The surface of the ADF-H domain-containing protein that this nanobody covers consists mainly of two strands and the turn that joins them, with two loop histidines alongside.

Target sequence: MASGVAVSDECIRVYDEIKMGHQWLYIIYRVSEDLRTIIVEEKAGHDKTYQDFVARLKQAEAKRQCRYAVFDVRFIQNDVPQERLAFFLWSPDMATIKQKMIYTSSKQALRNKMRGIHAEIQCTEDSDLTMSNILERICSKYT

Starting nanobody: DVQLVESGGGLVQPGGSLRLSCAASESKFGGAIIAWYRQGPGEQRELVAVIFSSGGIKYADSVKGRFTISRDNAKNMVYLLMSNLRPEDTAVYYCNRNGRSPWGQGTQVTVSS

Structure prediction before any mutation:
Amino acid sequence: MASGVAVSDECIRVYDEIKMGHQWLYIIYRVSEDLRTIIVEEKAGHDKTYQDFVARLKQAEAKRQCRYAVFDVRFIQNDVPQERLAFFLWSPDMATIKQKMIYTSSKQALRNKMRGIHAEIQCTEDSDLTMSNILERICSKYT
Amino acid sequence: DVQLVESGGGLVQPGGSLRLSCAASESKFGGAIIAWYRQGPGEQRELVAVIFSSGGIKYADSVKGRFTISRDNAKNMVYLLMSNLRPEDTAVYYCNRNGRSPWGQGTQVTVSS
């Protein structure tokens, strides 16, 4: 089904914090154990790095699980500094079929609450998570 | 309509230091990307340093290790501490919000023996 999975109020509140104030470097979301609700797993401040973010995704992969995330990507294009929010569907090849199905079917419910996402990125393996690949996706007009 | 005012420029000997200041008249300044640019005689304006909304920092290669950008949100100020100055750092320095605000008058930095 398009899942009946609810989006917790905290997901919306924390997203507004990163969107409006760039308060967080990244937010990681997951589907709850009972598969009923998308919840915030982690919100990380700017004392963290992109490598810390990747490590958290790899921890979920070790459990054969998917995640959603939002990352505040900062870069300079044509001498203009930019901050852009990227949405991630982390769906590693090692994730269970059940995980992949619930995350795919629940994504739109979460995304409907997230205005201002510049790029949506599905990642299945390590090479998809390099910063150069992410920046290429963000600087592309197909997003 | 953000109004940014640069200050702190002057004449300094090679190897010297200066601290430039960027002030804004409105409280929204603390949530913006602030960047320093410079324009030397007959040159195009170039990006020097950036402080992003939540603290990330980037520098041009020509100033990395010598310049330090910082933000004081309580005072609504952004600073550029310039150390080990060289004649090629001579320029009018500008701060700008999001790379898009109107340019201010800038502040002249002259590095000369």
């Amino acid at each position: 089904m398009a899942s009946g999975v609810a989006v917790s109020d905290e997901c919306i509140r924390v997203y507004d914090e990163i969107k409006m104030g760039h308060q967080w470097l990244y937010i990681i979301y997951r589907v709850s154990e009972d598969l009923r609700t998308i919840i915030v797993e982690e919100k990380a401040g700017h004392d963290k790095t992109y490598q810390d973010f990747v490590a958290r995704l790899k921890q979920a992969e070790a459990k054969r699980q998917c995640r959603y995330a939002v990352f505040d990507v900062r870069f300079i294009q044509n001498d203009v500094p930019q901050e852009r929010l990227a949405f991630f569907l982390w769906s590693p090849d090692m994730a269970t079929i059940k995980q992949k199905m619930i995350y795919t079917s629940s994504k739109q419910a979460l995304r409907n609450k997230m205005r201002g996402i510049h790029a949506e990125i599905q990642c299945t393996e390590d090479s998809d998570l390099t910063m150069s690949n992410i920046l290429e996706r963000i600087c592309s007009k197909y997003t | 309509d953000v109004q940014l005012v640069e200050s702190g420029g002057g004449l300094v000997q090679p190897g010297g230091s200066l601290r430039l200041s960027c002030a804004a008249s409105e409280s929204k300044f603390g949530g913006a990307i602030i960047a320093w640019y410079r324009q030397g005689p007959g040159e195009q304006r170039e990006l020097v340093a950036v402080i992003f909304s939540s603290g990330g920092i980037k520098y041009a290669d020509s100033v990395k290790g010598r310049f330090t950008i910082s933000r004081d949100n309580a005072k609504n100020m952004v600073y550029l501490l310039m150390s080990n100055l060289r004649p090629e750092d001579t320029a009018v320095y500008y701060c700008n919000r999001n790379g898009r605000s109107p340019w201010g008058q800038g502040t002249q930095v002259t590095v000369s023996s």

Residues are numbered sequentially along each chain, not by an antibody scheme. All structures and outcomes come from computation, and none is measured in an assay. Each candidate modifies the best design so far, the incumbent, and replaces it only by ranking better.

The first candidate has isoleucine in place of Phe52, a CDR2 residue that lies against target Arg74, Pro81 and Glu83. Predicted binding is far weaker. The model finds no reliable placement, possibly because a short, branched side chain cannot span these residues as a flat ring does.

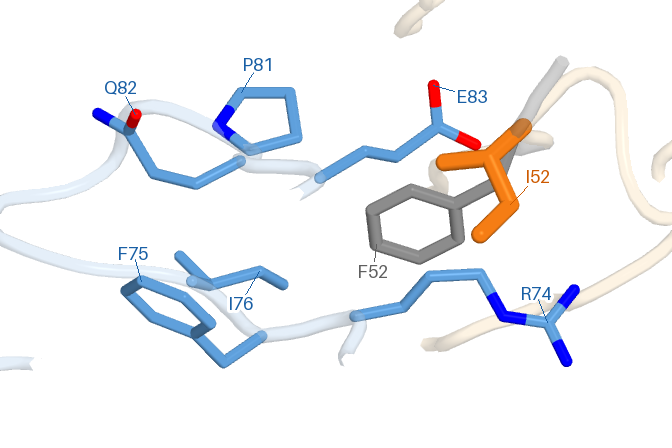
Isoleucine (orange) in place of Phe52 (gray), with target residues including Arg74, Pro81 and Glu83 in blue. The close-ups each come from a single predicted structure, whose polar contacts are dashed; the text follows the consensus of the predictions, so the two can differ.

The next combines phenylalanine in place of Val50 in CDR2 with asparagine in place of Gly99 in CDR3. The valine rests on target Pro81, which the glycine only grazes. The pair scores far below the incumbent. Its pose is uncertain; crowding around the proline is plausible, but neither substitution can be singled out.

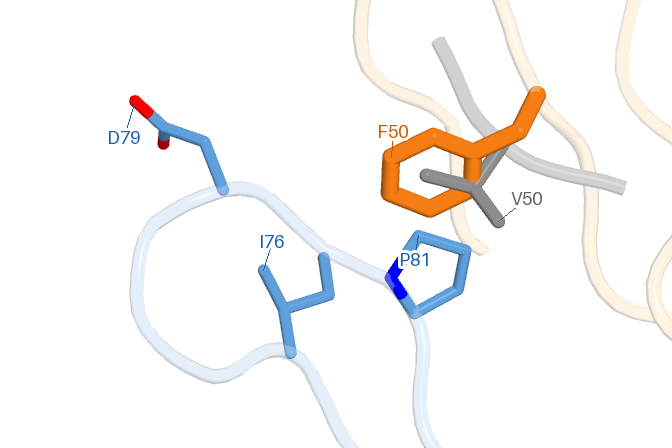
Phenylalanine in place of Val50, with target Ile76, Asp79 and Pro81.

Leucine in place of Phe52 offers another aliphatic side chain to target Arg74, Pro81 and Glu83. It ranks far worse. No dependable complex emerges, suggesting that hydrophobicity alone does not substitute for the ring.

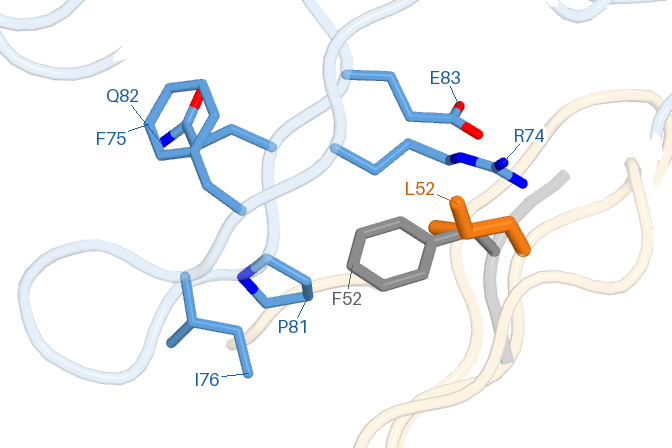
Leucine in place of Phe52, with target Arg74, Pro81 and Glu83.

In CDR3, isoleucine in place of Gly99 accompanies phenylalanine in place of Arg100. The glycine brushes target Pro81, and the arginine brushes Val80 and Gln82. Predicted binding is weaker. With the pose unresolved, nothing shows that the added hydrophobic groups find a partner.

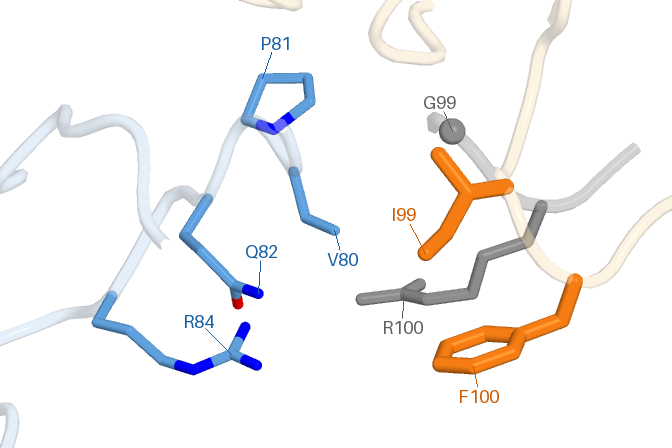
Isoleucine and phenylalanine in place of Gly99 and Arg100, with target Val80, Pro81 and Gln82.

Serine in place of Gly55 alters a CDR2 residue with no consistent target contact. The candidate scores far below the incumbent and cannot be placed reliably. Contacts do not explain this, though the loop may need a backbone conformation that glycine adopts most easily.

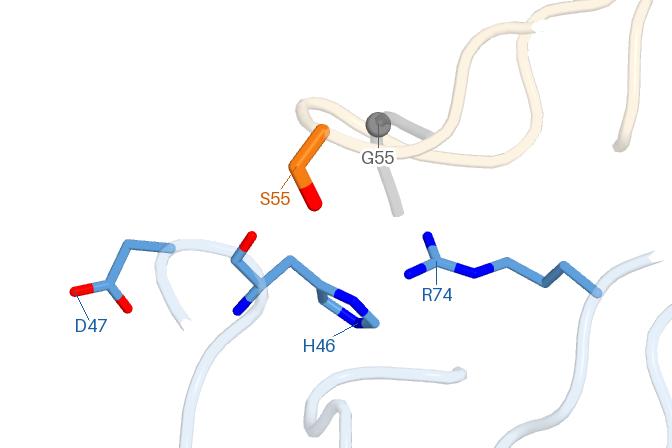
Serine in place of Gly55, with target His46, Asp47 and Arg74.

Isoleucine in place of Val50 adds one carbon to a side chain resting on target Pro81. It ranks far worse. The model settles on no clear arrangement, which suggests little spare room beside the proline.

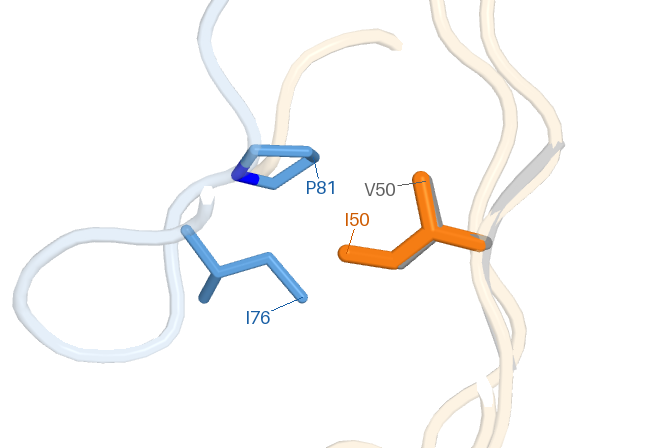
Isoleucine in place of Val50, with target Ile76 and Pro81.

Another candidate pairs tyrosine in place of Ala35, a CDR1 residue grazing target Pro81, with aspartate in place of Ser54, a CDR2 residue against target His46. Predicted binding is far weaker, and the pose is uncertain. Either bulk near the proline or the new negative charge could be responsible.

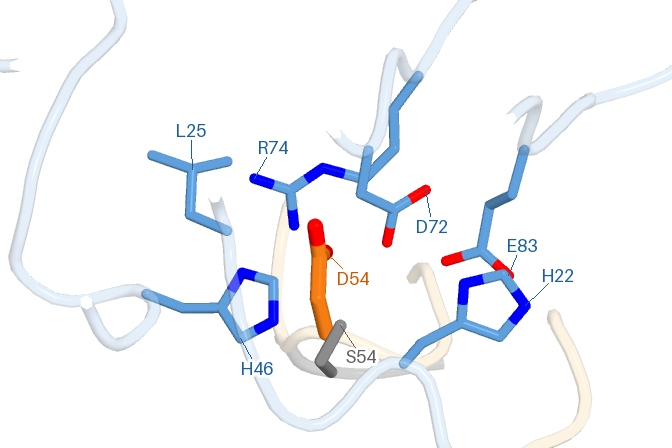
Aspartate in place of Ser54, with target His22, His46, Asp72 and Glu83.

Glutamine in place of Phe52 puts a polar amide where the ring meets target Arg74, Pro81 and Glu83. It scores far below the incumbent. No trustworthy pose results, probably because a flexible polar chain lacks the ring's broad packing face.

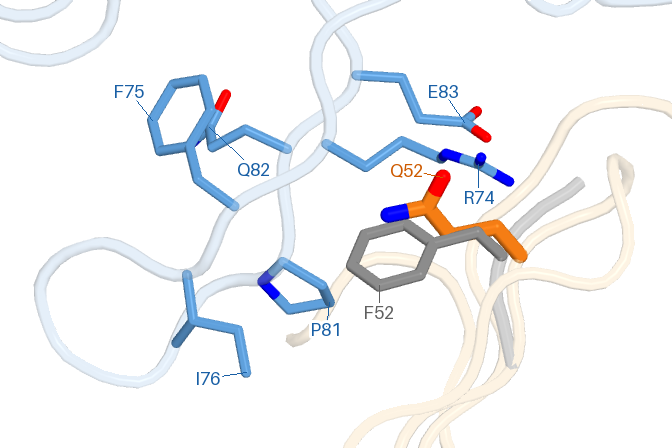
Glutamine in place of Phe52, with target Arg74, Pro81 and Glu83.

Asparagine in place of Ser53 changes a CDR2 residue that touches target His22 and hydrogen bonds to Glu83 through both backbone and side chain. The candidate ranks far worse. Its contacts cannot be assigned, but the longer amide may fail to meet the glutamate as a hydroxyl does.

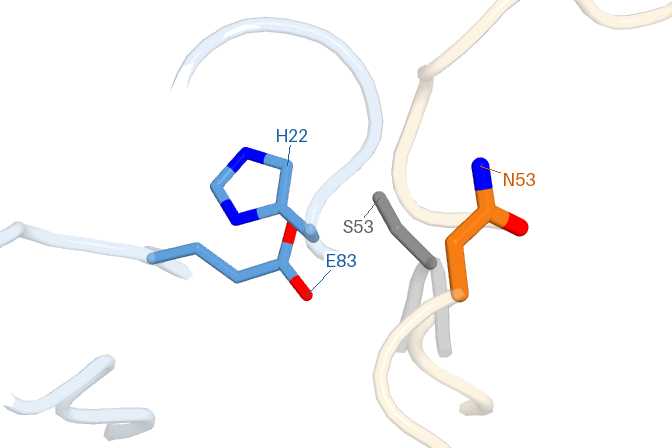
Asparagine in place of Ser53, with target His22 and Glu83.

Lysine in place of Ile33 puts a charge at a CDR1 position lying across target Pro81, Gln82 and Glu83. Predicted binding is far weaker, with no well-defined complex. Losing the branched hydrocarbon and partly burying a charge likely outweigh any attraction to the glutamate.

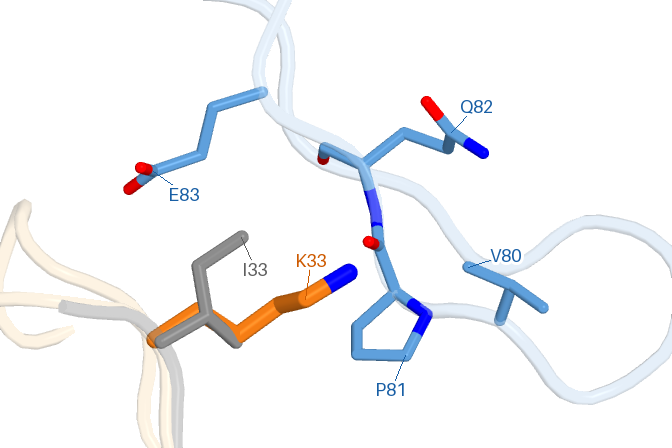
Lysine in place of Ile33, with target Pro81, Gln82 and Glu83.

The starting design, still the incumbent, next receives tyrosine in place of Phe52 and threonine in place of Ser53. The old ring covers target Arg74, Pro81 and Glu83, while the serine engages His22 and Glu83. This candidate ranks better, and both substitutions are carried forward.

Tyr52 keeps the ring's contacts and adds a hydrogen bond to the backbone of target Phe75. Thr53 keeps the His22 contact and the side-chain bond to Glu83, although its backbone bond drops out, as does the contact between binder Lys58 and target Ile76. Preserving the ring and the hydroxyl while extending each residue slightly may explain the gain, which cannot be assigned to either substitution alone.

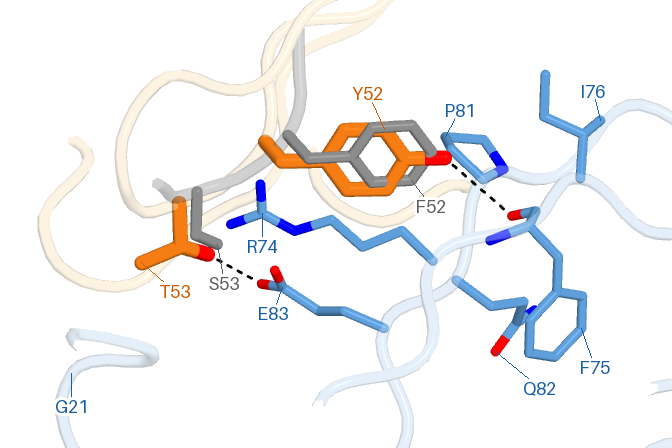
Tyrosine and threonine in place of Phe52 and Ser53, with target Arg74, Phe75, Pro81 and Glu83.

Proline in place of Tyr52 exchanges the side chain that covers target Arg74, Pro81 and Glu83 and bonds to Phe75. It scores far below the new incumbent. The placement is unreliable; proline presumably cannot cover this patch and may also distort CDR2.

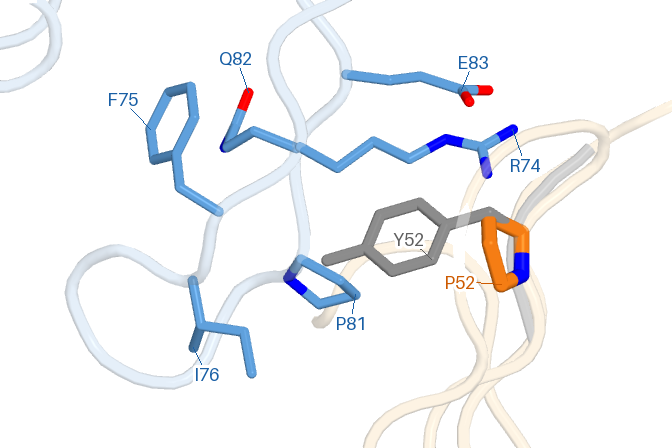
Proline in place of Tyr52, with target Arg74, Phe75, Pro81 and Glu83.

Leucine in place of Tyr52 presents a branched hydrocarbon to the same target residues. Predicted binding is far weaker. The pose is again uncertain, consistent with a need for an aromatic face that can lie against arginine and proline.

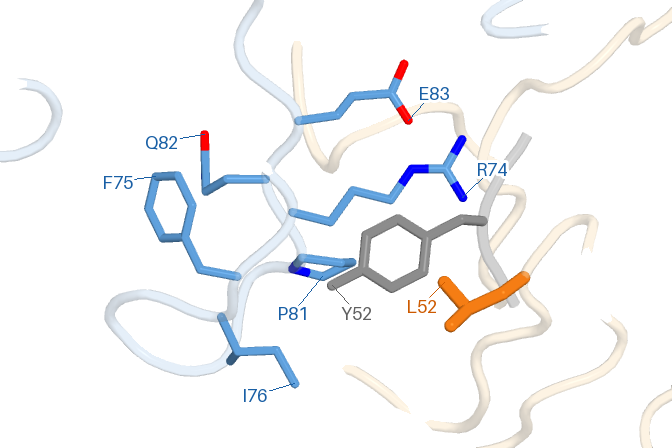
Leucine in place of Tyr52, with target Arg74, Phe75, Pro81 and Glu83.

Valine in place of Ile33 shortens by one carbon the side chain on target Pro81, Gln82 and Glu83. The candidate ranks worse. Val33 still meets Pro81 and Glu83 but no longer reaches Gln82, while binder Thr53 regains its backbone bond to Glu83. The reduced packing is the likely cost.

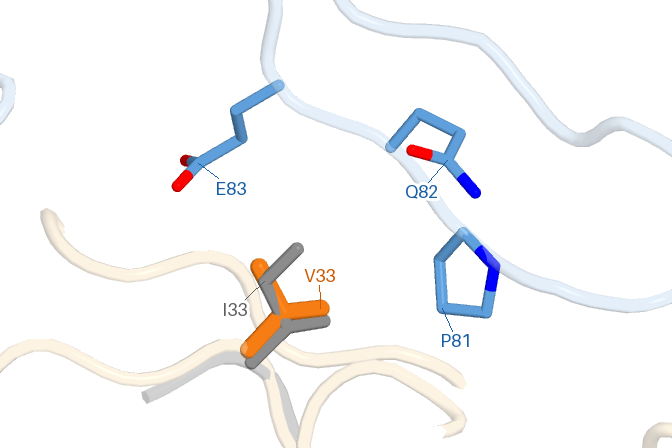
Valine in place of Ile33, with target Pro81, Gln82 and Glu83.

Threonine in place of Ile33, over that same stretch, comes with serine in place of Gly56, a CDR2 residue in slight contact with target Arg74. The pair scores far below the incumbent and yields no dependable pose. A smaller, polar residue at position 33 may pack poorly, but the serine could also contribute.

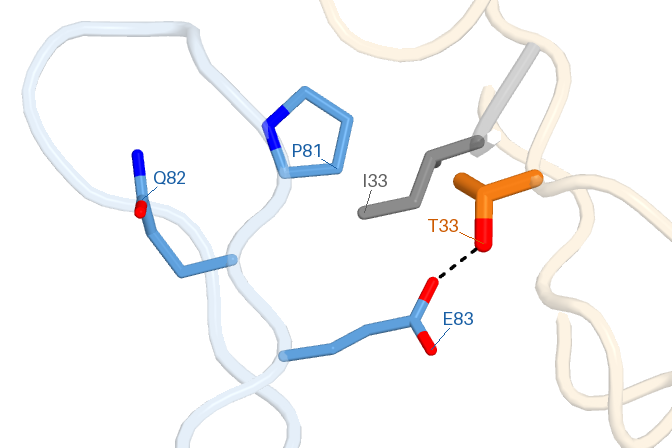
Threonine in place of Ile33, with target Pro81, Gln82 and Glu83.

Methionine in place of Ile33 brings a longer, unbranched chain to target Pro81, Gln82 and Glu83. Predicted binding is far weaker. Met33 retains Pro81 and Glu83 but loses Gln82. Elsewhere in the binder, Tyr52 picks up target Gln82, Thr53 recovers its backbone bond to Glu83, and Lys58 returns to Ile76. These contacts do not explain so large a drop, though isoleucine's more rigid, branched shape may matter.

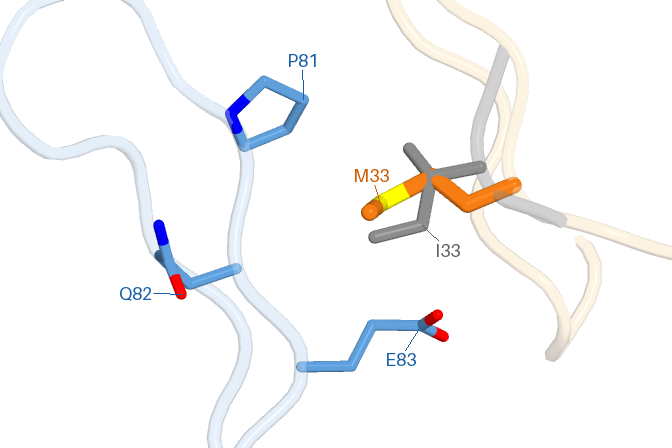
Methionine in place of Ile33, with target Pro81, Gln82 and Glu83.

Valine in place of Gly56 adds a side chain where the binder only skims target Arg74. It scores above the incumbent and is carried forward. Val56 sits against target His46 and Arg74, while binder Ser54 loses a hydrogen bond to that arginine. The valine probably fills open space beside these side chains, and the added packing appears to outweigh the lost bond.

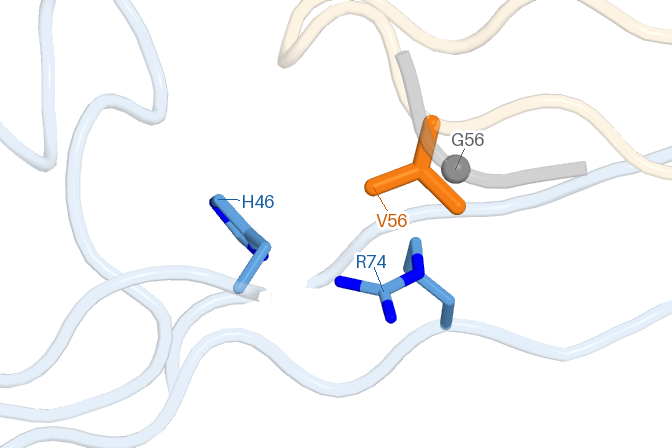
Valine in place of Gly56, with target His46 and Arg74.

Aspartate in place of Lys58 reverses the charge of a CDR2 residue that has no persistent target contact in the incumbent. The candidate ranks better, and the substitution is kept. Asp58 only brushes target Ile76, so direct contacts do not account for the gain. A longer-range electrostatic effect is possible.

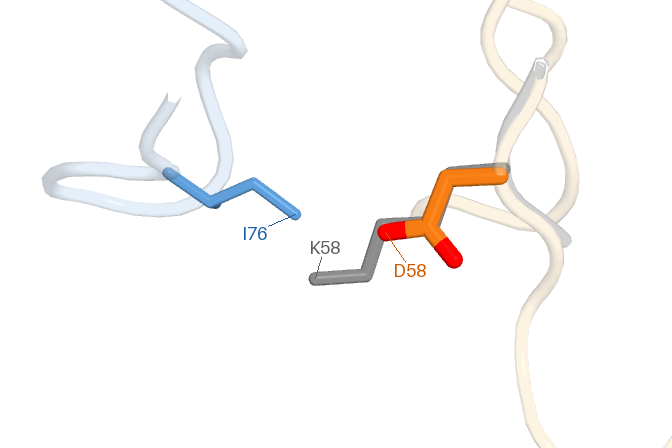
Aspartate in place of Lys58, with target Ile76.

The best design overall carries Tyr52, Thr53, Val56 and Asp58. Its predicted binding is far stronger than that of the starting nanobody, and its interface is modelled with confidence.

Final nanobody: DVQLVESGGGLVQPGGSLRLSCAASESKFGGAIIAWYRQGPGEQRELVAVIYTSGVIDYADSVKGRFTISRDNAKNMVYLLMSNLRPEDTAVYYCNRNGRSPWGQGTQVTVSS

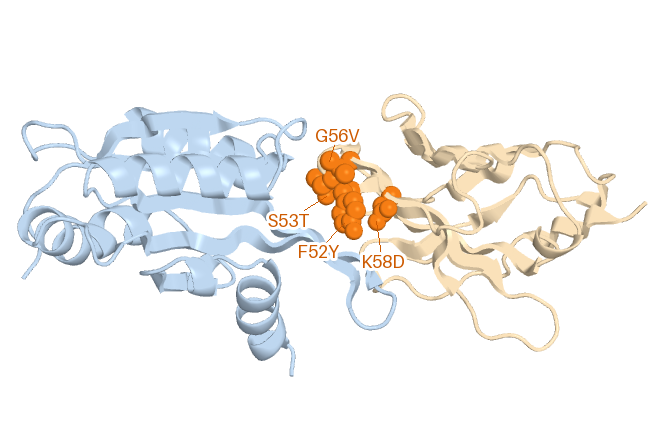
The final complex, with the target in pale blue, the binder in pale orange and the side chains that differ from the start as orange spheres.

The predictions favor a binder that fits closely around target Pro81, using Ile33, Ala35, Val50 and an aromatic residue at position 52, whose ring also covers target Arg74 and Glu83. Tyrosine serves there together with Thr53, although its hydrogen bond to target Phe75 is absent from the final model. Position 53 suits a small hydroxyl side chain that bonds to target Glu83, and valine at 56 extends the packing to target His46 and Arg74. Aspartate is preferred to lysine at 58, for reasons that remain unclear. The binder's Ser54 meets both target histidines, and its framework residues Tyr37 and Leu47, which are never varied, hydrogen bond to target Asp79.

The predictions disfavor nonaromatic residues at 52, asparagine at 53, and shorter, unbranched or charged replacements for Ile33. They also argue for leaving Gly55 alone and for avoiding extra bulk near target Pro81, where even isoleucine in place of Val50 carries a large predicted cost.